Sequence edits in a minibinder against an ANTAR domain-containing protein

An asparagine stands out on the target, an ANTAR domain-containing protein: a polar side chain beside a helical patch of methionines, leucine and alanines, with acidic residues to one side and arginines to the other.

Target sequence: MEIPERRGQAKQEDGDRKPHLTETEDENKRIRRLQIMMNMVTSVLSQEDMSLEEAMELVANAKRAALAMFPDKELAYDLIYKPRLQRLLRERFRLQ

Starting minibinder, 63 residues: VKEIKMHLMKIARIIYKIKLHATGDKDAAGKELMKYLKIAIKNGDLTKEQAKQVIKEVEEEYN

This is the structural model for those sequences.
Amino acid sequence: MEIPERRGQAKQEDGDRKPHLTETEDENKRIRRLQIMMNMVTSVLSQEDMSLEEAMELVANAKRAALAMFPDKELAYDLIYKPRLQRLLRERFRLQ
Amino acid sequence: VKEIKMHLMKIARIIYKIKLHATGDKDAAGKELMKYLKIAIKNGDLTKEQAKQVIKEVEEEYN
């Protein structure tokens, strides 16, 4: 099952946060941000009418954002997310 | 980095455009955009100023 969306309710006070994230905790935070973005992208691609051009623009910018978050993970992105997005595009726009 | 925020701002604009084209309803497109922007601000991916810039840009482009 796809993981839940965490909207990140503003329970934390403005101002002082604890900046002492370990490298693993920082990476997990970035992974969570990527998941949220990809969930939104996937939802839009699945649910809204759009042109192929608009869909490809969305997918291209989603990849650019993902690689900016994880600059050394293009292969992982292409293995994990790219096939899902390409499948959605093919199904939506009948690109056989 | 700065590049991350630029791409996230572009994604937000595209989300608005897609919803507007699908519905013809600027209020619906605006609500979808605000949903995305609120999440991005909470996560620290965008500042409130950057979110305001996105709103300004879509209003100017699709006015």
């Amino acid at each position: 099952m796809e993981i839940p969306e965490r909207r990140g309710q503003a329970k934390q006070e403005d101002g002082d946060r604890k900046p002492h994230l370990t490298e693993t905790e920082d990476e997990n935070k970035r992974i969570r941000r990527l998941q949220i973005m990809m969930n939104m992208v996937t939802s839009v691609l699945s649910q809204e009418d759009m042109s192929l051009e608009e869909a490809m623009e969305l997918v291209a910018n989603a990849k650019r954002a993902a690689l900016a978050m994880f600059p050394d993970k293009e292969l992982a992105y292409d293995l994990i997310y790219k096939p899902r997005l390409q499948r959605l595009l093919r199904e939506r726009f009948r690109l056989q | 980095v700065k590049e991350i925020k630029m791409h996230l701002m572009k994604i937000a604009r595209i989300i608005y455009k897609i919803k507007l084209h699908a519905t013809g309803d600027k209020d619906a497109a605006g609500k979808e955009l605000m949903k995305y922007l609120k999440i991005a601000i909470k996560n620290g991916d965008l500042t409130k100023e950057q979110a305001k810039q996105v709103i300004k840009e879509v209003e100017e482009e699709y006015n």

All structures and outcomes here come from computational prediction, not measurement. Each mutant is made from the template, the best design so far, and compared with it. Edited positions are always the binder's, and the residues they contact are the target's.

Problem. I to K at position 18 replaces a first-helix side chain resting against target V44, E48, M50 and E54. What is the predicted verdict?

Solution. Detrimental, so the starting design remains the template. The mutant has no reliably modelled placement. Despite the acidic neighbors, lysine's charge probably suits this partly nonpolar spot poorly.

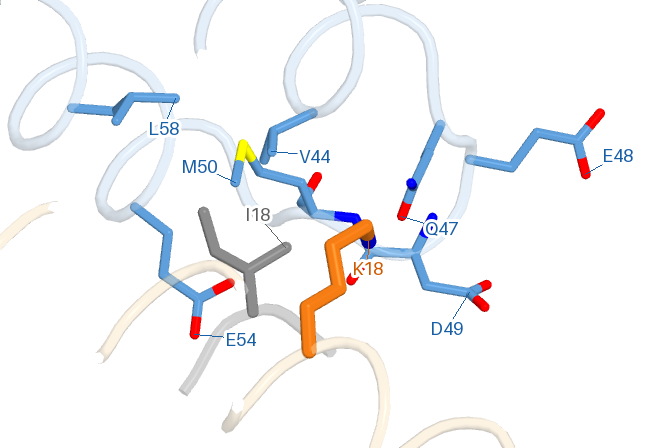
I to K at position 18 near target V44, E48, M50 and E54, with the old side chain gray, the new one orange and target residues blue. Throughout, dashed lines are the polar contacts of just the one model drawn; some don't hold up in repeat predictions, and the text doesn't count them.

Problem. K to Y at position 17 comes with N to R at position 43. The lysine touches E54 and forms a salt bridge with E57, while the asparagine has a backbone hydrogen bond with R33. How does this mutant fare in the prediction?

Solution. It fares worse, and the template stays. Its contacts are uncertain. Losing the salt bridge or bringing arginine near R33 could each hurt, but the effects cannot be separated.

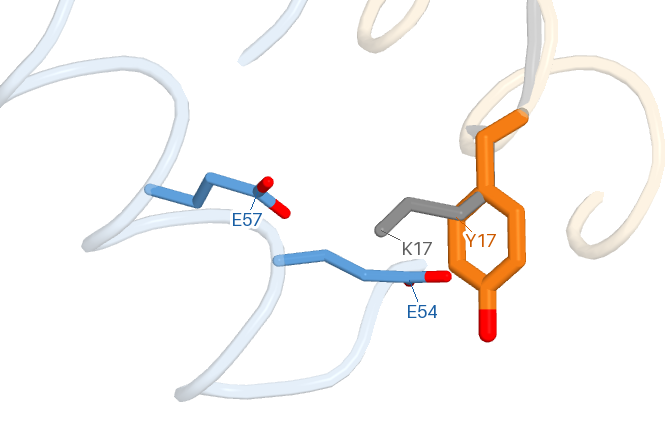
K to Y at position 17, overlaid on the template's pose, near target E54 and E57.

Problem. I to F at position 4 enlarges a side chain lying against A68 and M69. Is predicted binding tighter or looser?

Solution. Tighter, and this mutant becomes the template. F4 keeps M69 and trades A68 for R33 and A65, suggesting that the ring fills this surface better. Elsewhere, binder Y36 gains contact with V44, and binder N43 with I36.

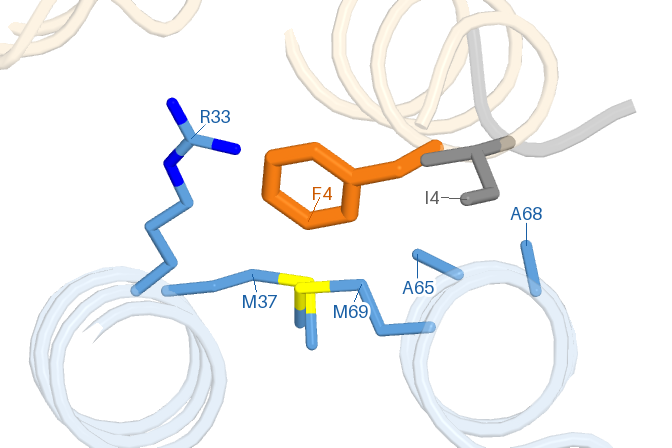
I to F at position 4, with target R33, M37, A65, A68 and M69.

Problem. H to D at position 7 replaces a ring that leans on R64 and A65. Does this compromise predicted binding?

Solution. Yes, and the edit is dropped. No dependable complex emerges. Aspartate might seem a partner for R64, but it probably covers less surface and is costly to shield from water.

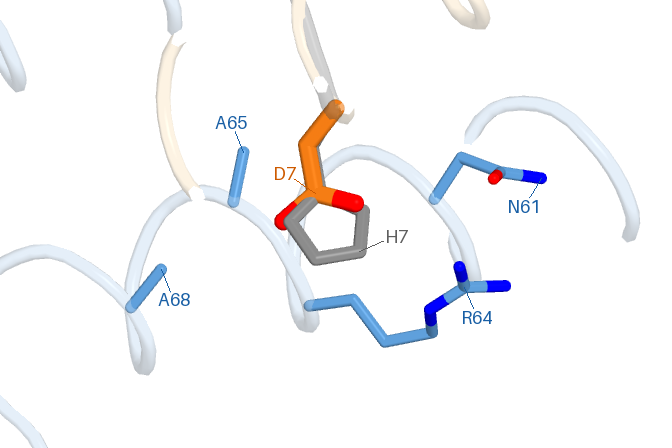
H to D at position 7, with target N61, R64, A65 and A68.

Problem. I to F at position 15 alters a residue touching V44. Is predicted binding lost?

Solution. No, it is preserved at about the same level, and the template is unchanged. F15 reaches M40, V41 and L58 as well as V44. These contacts do not explain why no benefit follows.

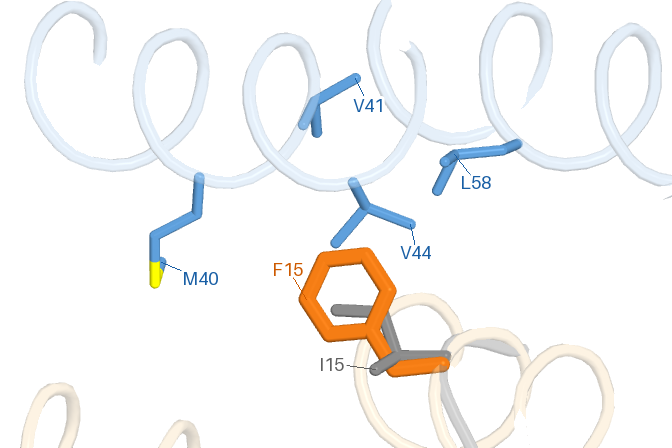
I to F at position 15, with target M40, V41, V44 and L58.

Problem. I to A at position 11 accompanies I to V at position 14. Binder I11 sits against M37 and N61, and I14 against E57, L58 and N61. What is the computed verdict?

Solution. Strongly detrimental, so neither edit is kept. The binder cannot be placed with confidence. Shortening both side chains probably hollows out the middle of the interface, though this mutant alone cannot apportion the loss.

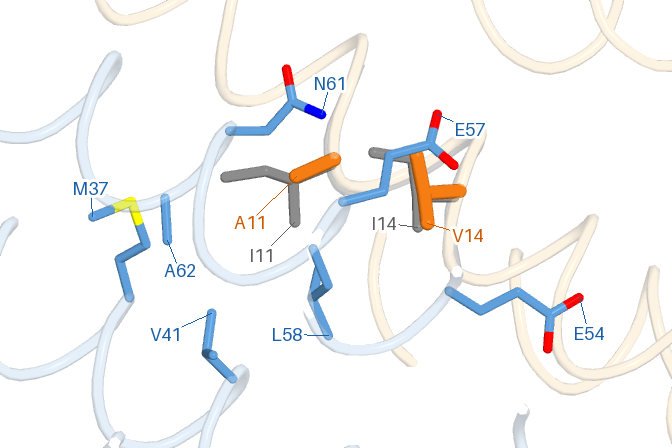
I to A at position 11 and I to V at position 14, with target M37, E57, L58 and N61.

Problem. K to H at position 10 changes another neighbor of target N61. How does the modelled mutant compare with the template?

Solution. It fares about equally, and K10 stays. Histidine only grazes N61, which suggests that close contact from this position contributes little.

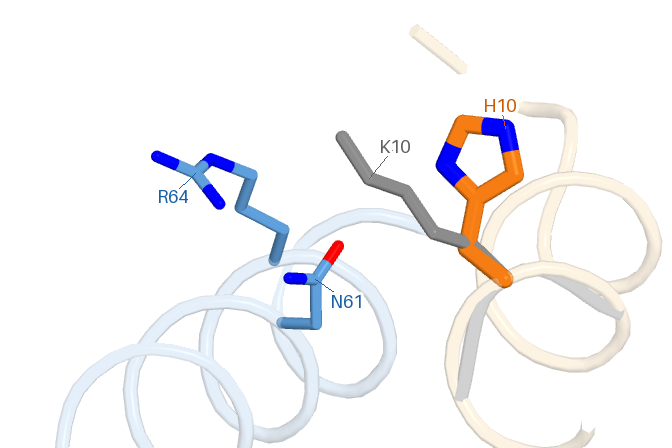
K to H at position 10, with target N61 and R64.

Problem. I to A at position 11 now comes alone, trimming the side chain that meets M37 and N61. Should we expect tighter or looser binding?

Solution. Much looser, by prediction, so I11 stays. Again there is no trustworthy placement. This edit suffices for a large loss, probably because alanine leaves a cavity. The effect of valine alone at position 14 remains unknown.

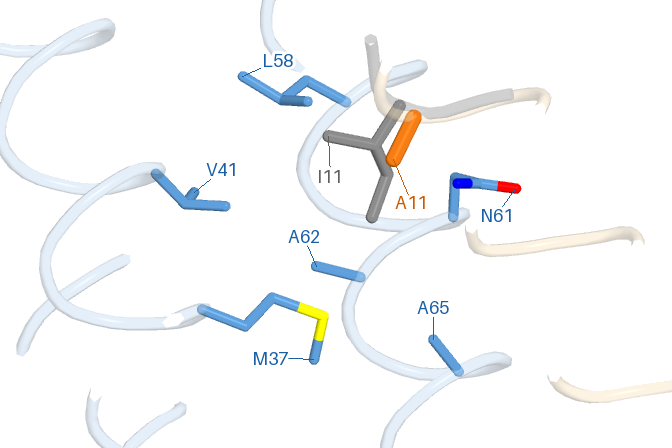
I to A at position 11, with target M37, V41, L58, N61 and A62.

Problem. I to V at position 39 shortens a second-helix residue that only brushes I36 and M40. Say whether predicted binding is compromised.

Solution. No, it is essentially intact, and the template stands. Valine retains just a faint touch on I36. The missing methyl group apparently adds little to so light a contact.

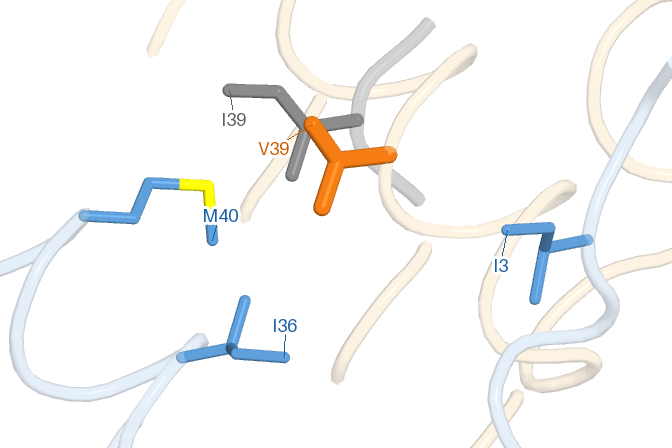
I to V at position 39, with target I36 and M40.

Problem. I to Y at position 14 puts an aromatic ring where isoleucine meets E57, L58 and N61. Is modelled binding lost?

Solution. Yes, it declines sharply, and I14 is retained. No convincing bound arrangement is found. Tyrosine is probably too bulky for this closely fitted position.

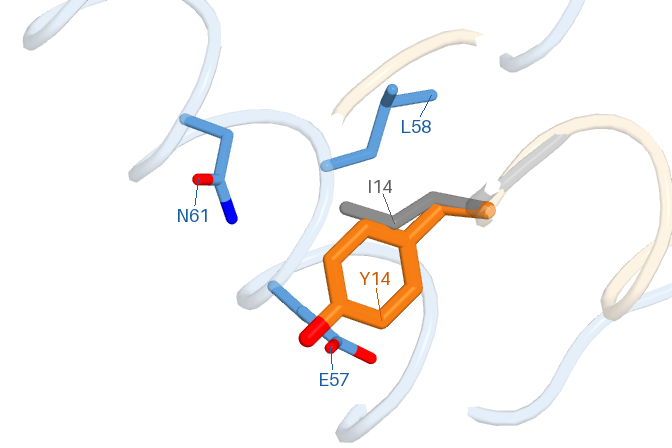
I to Y at position 14, overlaid on the template's pose, with target E57, L58 and N61.

Problem. K to R at position 19 exchanges one positive residue for another at a salt bridge with E48. What verdict does the prediction give?

Solution. Detrimental, so K19 stays. The new contacts are too uncertain to explain the loss. Since the charge is unchanged, arginine's broader tip may fit less well.

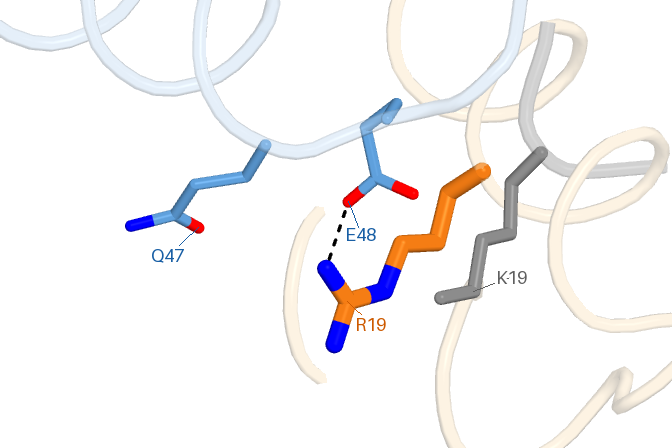
K to R at position 19, with target Q47 and E48.

Problem. K to Y at position 35 is paired with D to L at position 45. The lysine skims Q47, while the aspartate, in a loop, lies against R33 and forms a salt bridge with it. How is this mutant predicted to fare?

Solution. It fares far better and becomes the template. Y35 makes no consistent target contact, L45 nestles against R33 and I36, and binder L8 now reaches M37. Nonpolar contact at position 45 may outweigh an exposed salt bridge, but neither edit is tested alone.

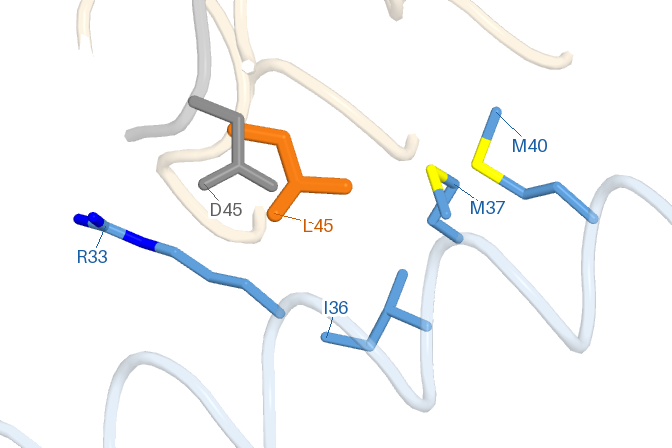
D to L at position 45, with target R33, I36, M37 and M40.

Problem. I to K at position 18 is combined with N to V at position 43. In this template, I18 contacts M50 and E54, and N43 contacts I36. Is computed binding tighter or looser?

Solution. Much looser, and both edits are discarded. The model cannot settle on a complex. Lysine at 18, already unfavorable alone, is a likely contributor, while valine's share is unknown.

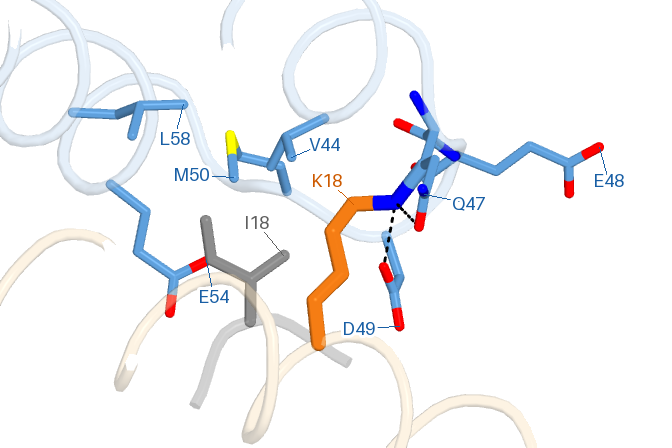
I to K at position 18, with target V44, E48, M50 and E54.

Problem. E to M at position 32 comes with L to N at position 45. Binder E32 lies near the similarly charged E48, and L45 rests on R33 and I36. Does the pair compromise predicted binding?

Solution. No, it is about the same, and the template keeps E32 and L45. M32 meets V44 and E48, while N45 touches R33 and hydrogen-bonds to its backbone. Position 45 may accept either uncharged residue, or a gain at 32 may offset a loss at 45.

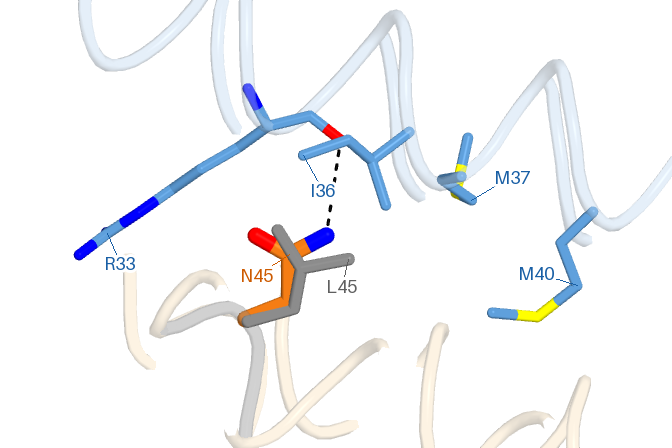
L to N at position 45, with target R33, I36, M37 and M40.

Problem. E to K at position 3 joins I to Y at position 18. Binder E3 scarcely reaches A68, and I18 lies against M50 and E54. Is binding expected to be lost?

Solution. Yes, predicted binding falls steeply, and the template stays. K3 still only grazes A68. Y18 adds V44 and D49 to that position's contacts, but binder I11 loses M37, I14 loses N61, and K17 loses its salt bridge with E57. The ring may lever the first helix out of place, although the charge reversal could also contribute.

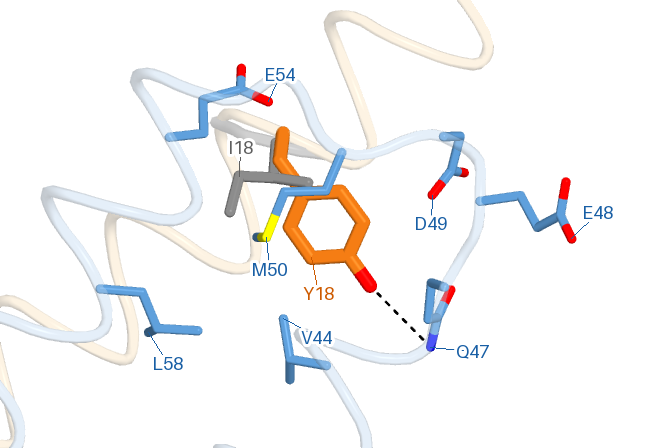
I to Y at position 18, with target V44, D49, M50 and E54.

Problem. V to S at position 1 changes the binder's first residue, which lightly touches A68. What is the modelled verdict?

Solution. Beneficial, and the edit is kept. S1 remains marginal to the interface, but binder E3 now settles against A68 and K10 against N61. Serine's own contacts do not explain the gain, though it may cap and steady the start of the first helix.

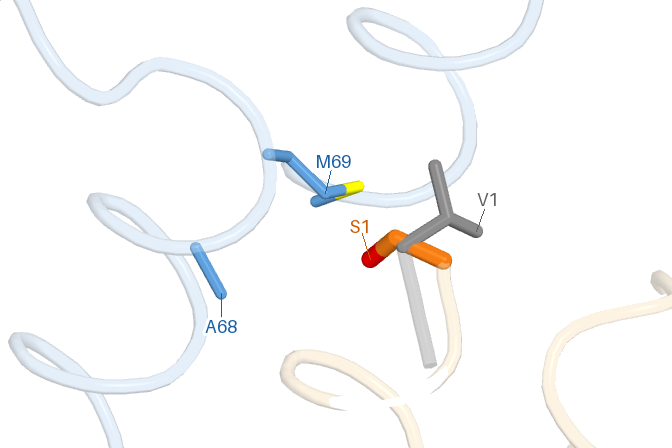
V to S at position 1, with target A68 and M69.

This last mutant is the best overall, with a confidently modelled interface and far better predicted binding than the start. It carries V to S at position 1, I to F at position 4, K to Y at position 35 and D to L at position 45.

Final sequence: SKEFKMHLMKIARIIYKIKLHATGDKDAAGKELMYYLKIAIKNGLLTKEQAKQVIKEVEEEYN

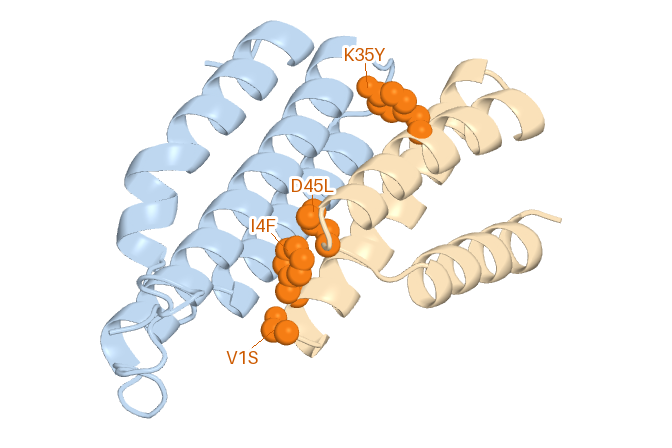
The final complex, with the target pale blue, the binder pale orange and side chains that differ from the start as orange spheres.

Against this target, the predictions favor a first helix with isoleucines at 11, 14 and 18, running from target M37 past N61 and L58 to M50. They also favor phenylalanine at 4 near M69, histidine over aspartate at 7, and lysine at 19, and probably 17, facing the target's glutamates. Serine is preferred to valine at position 1. An uncharged residue at 45 beside R33 looks favorable, though that evidence comes from paired edits. Positions 10, 15 and 39 tolerate the substitutions tried. The predictions argue against alanine at 11, tyrosine at 14, lysine and probably tyrosine at 18, and arginine at 19: along this helix, fit appears to matter more than added bulk or matching charge alone.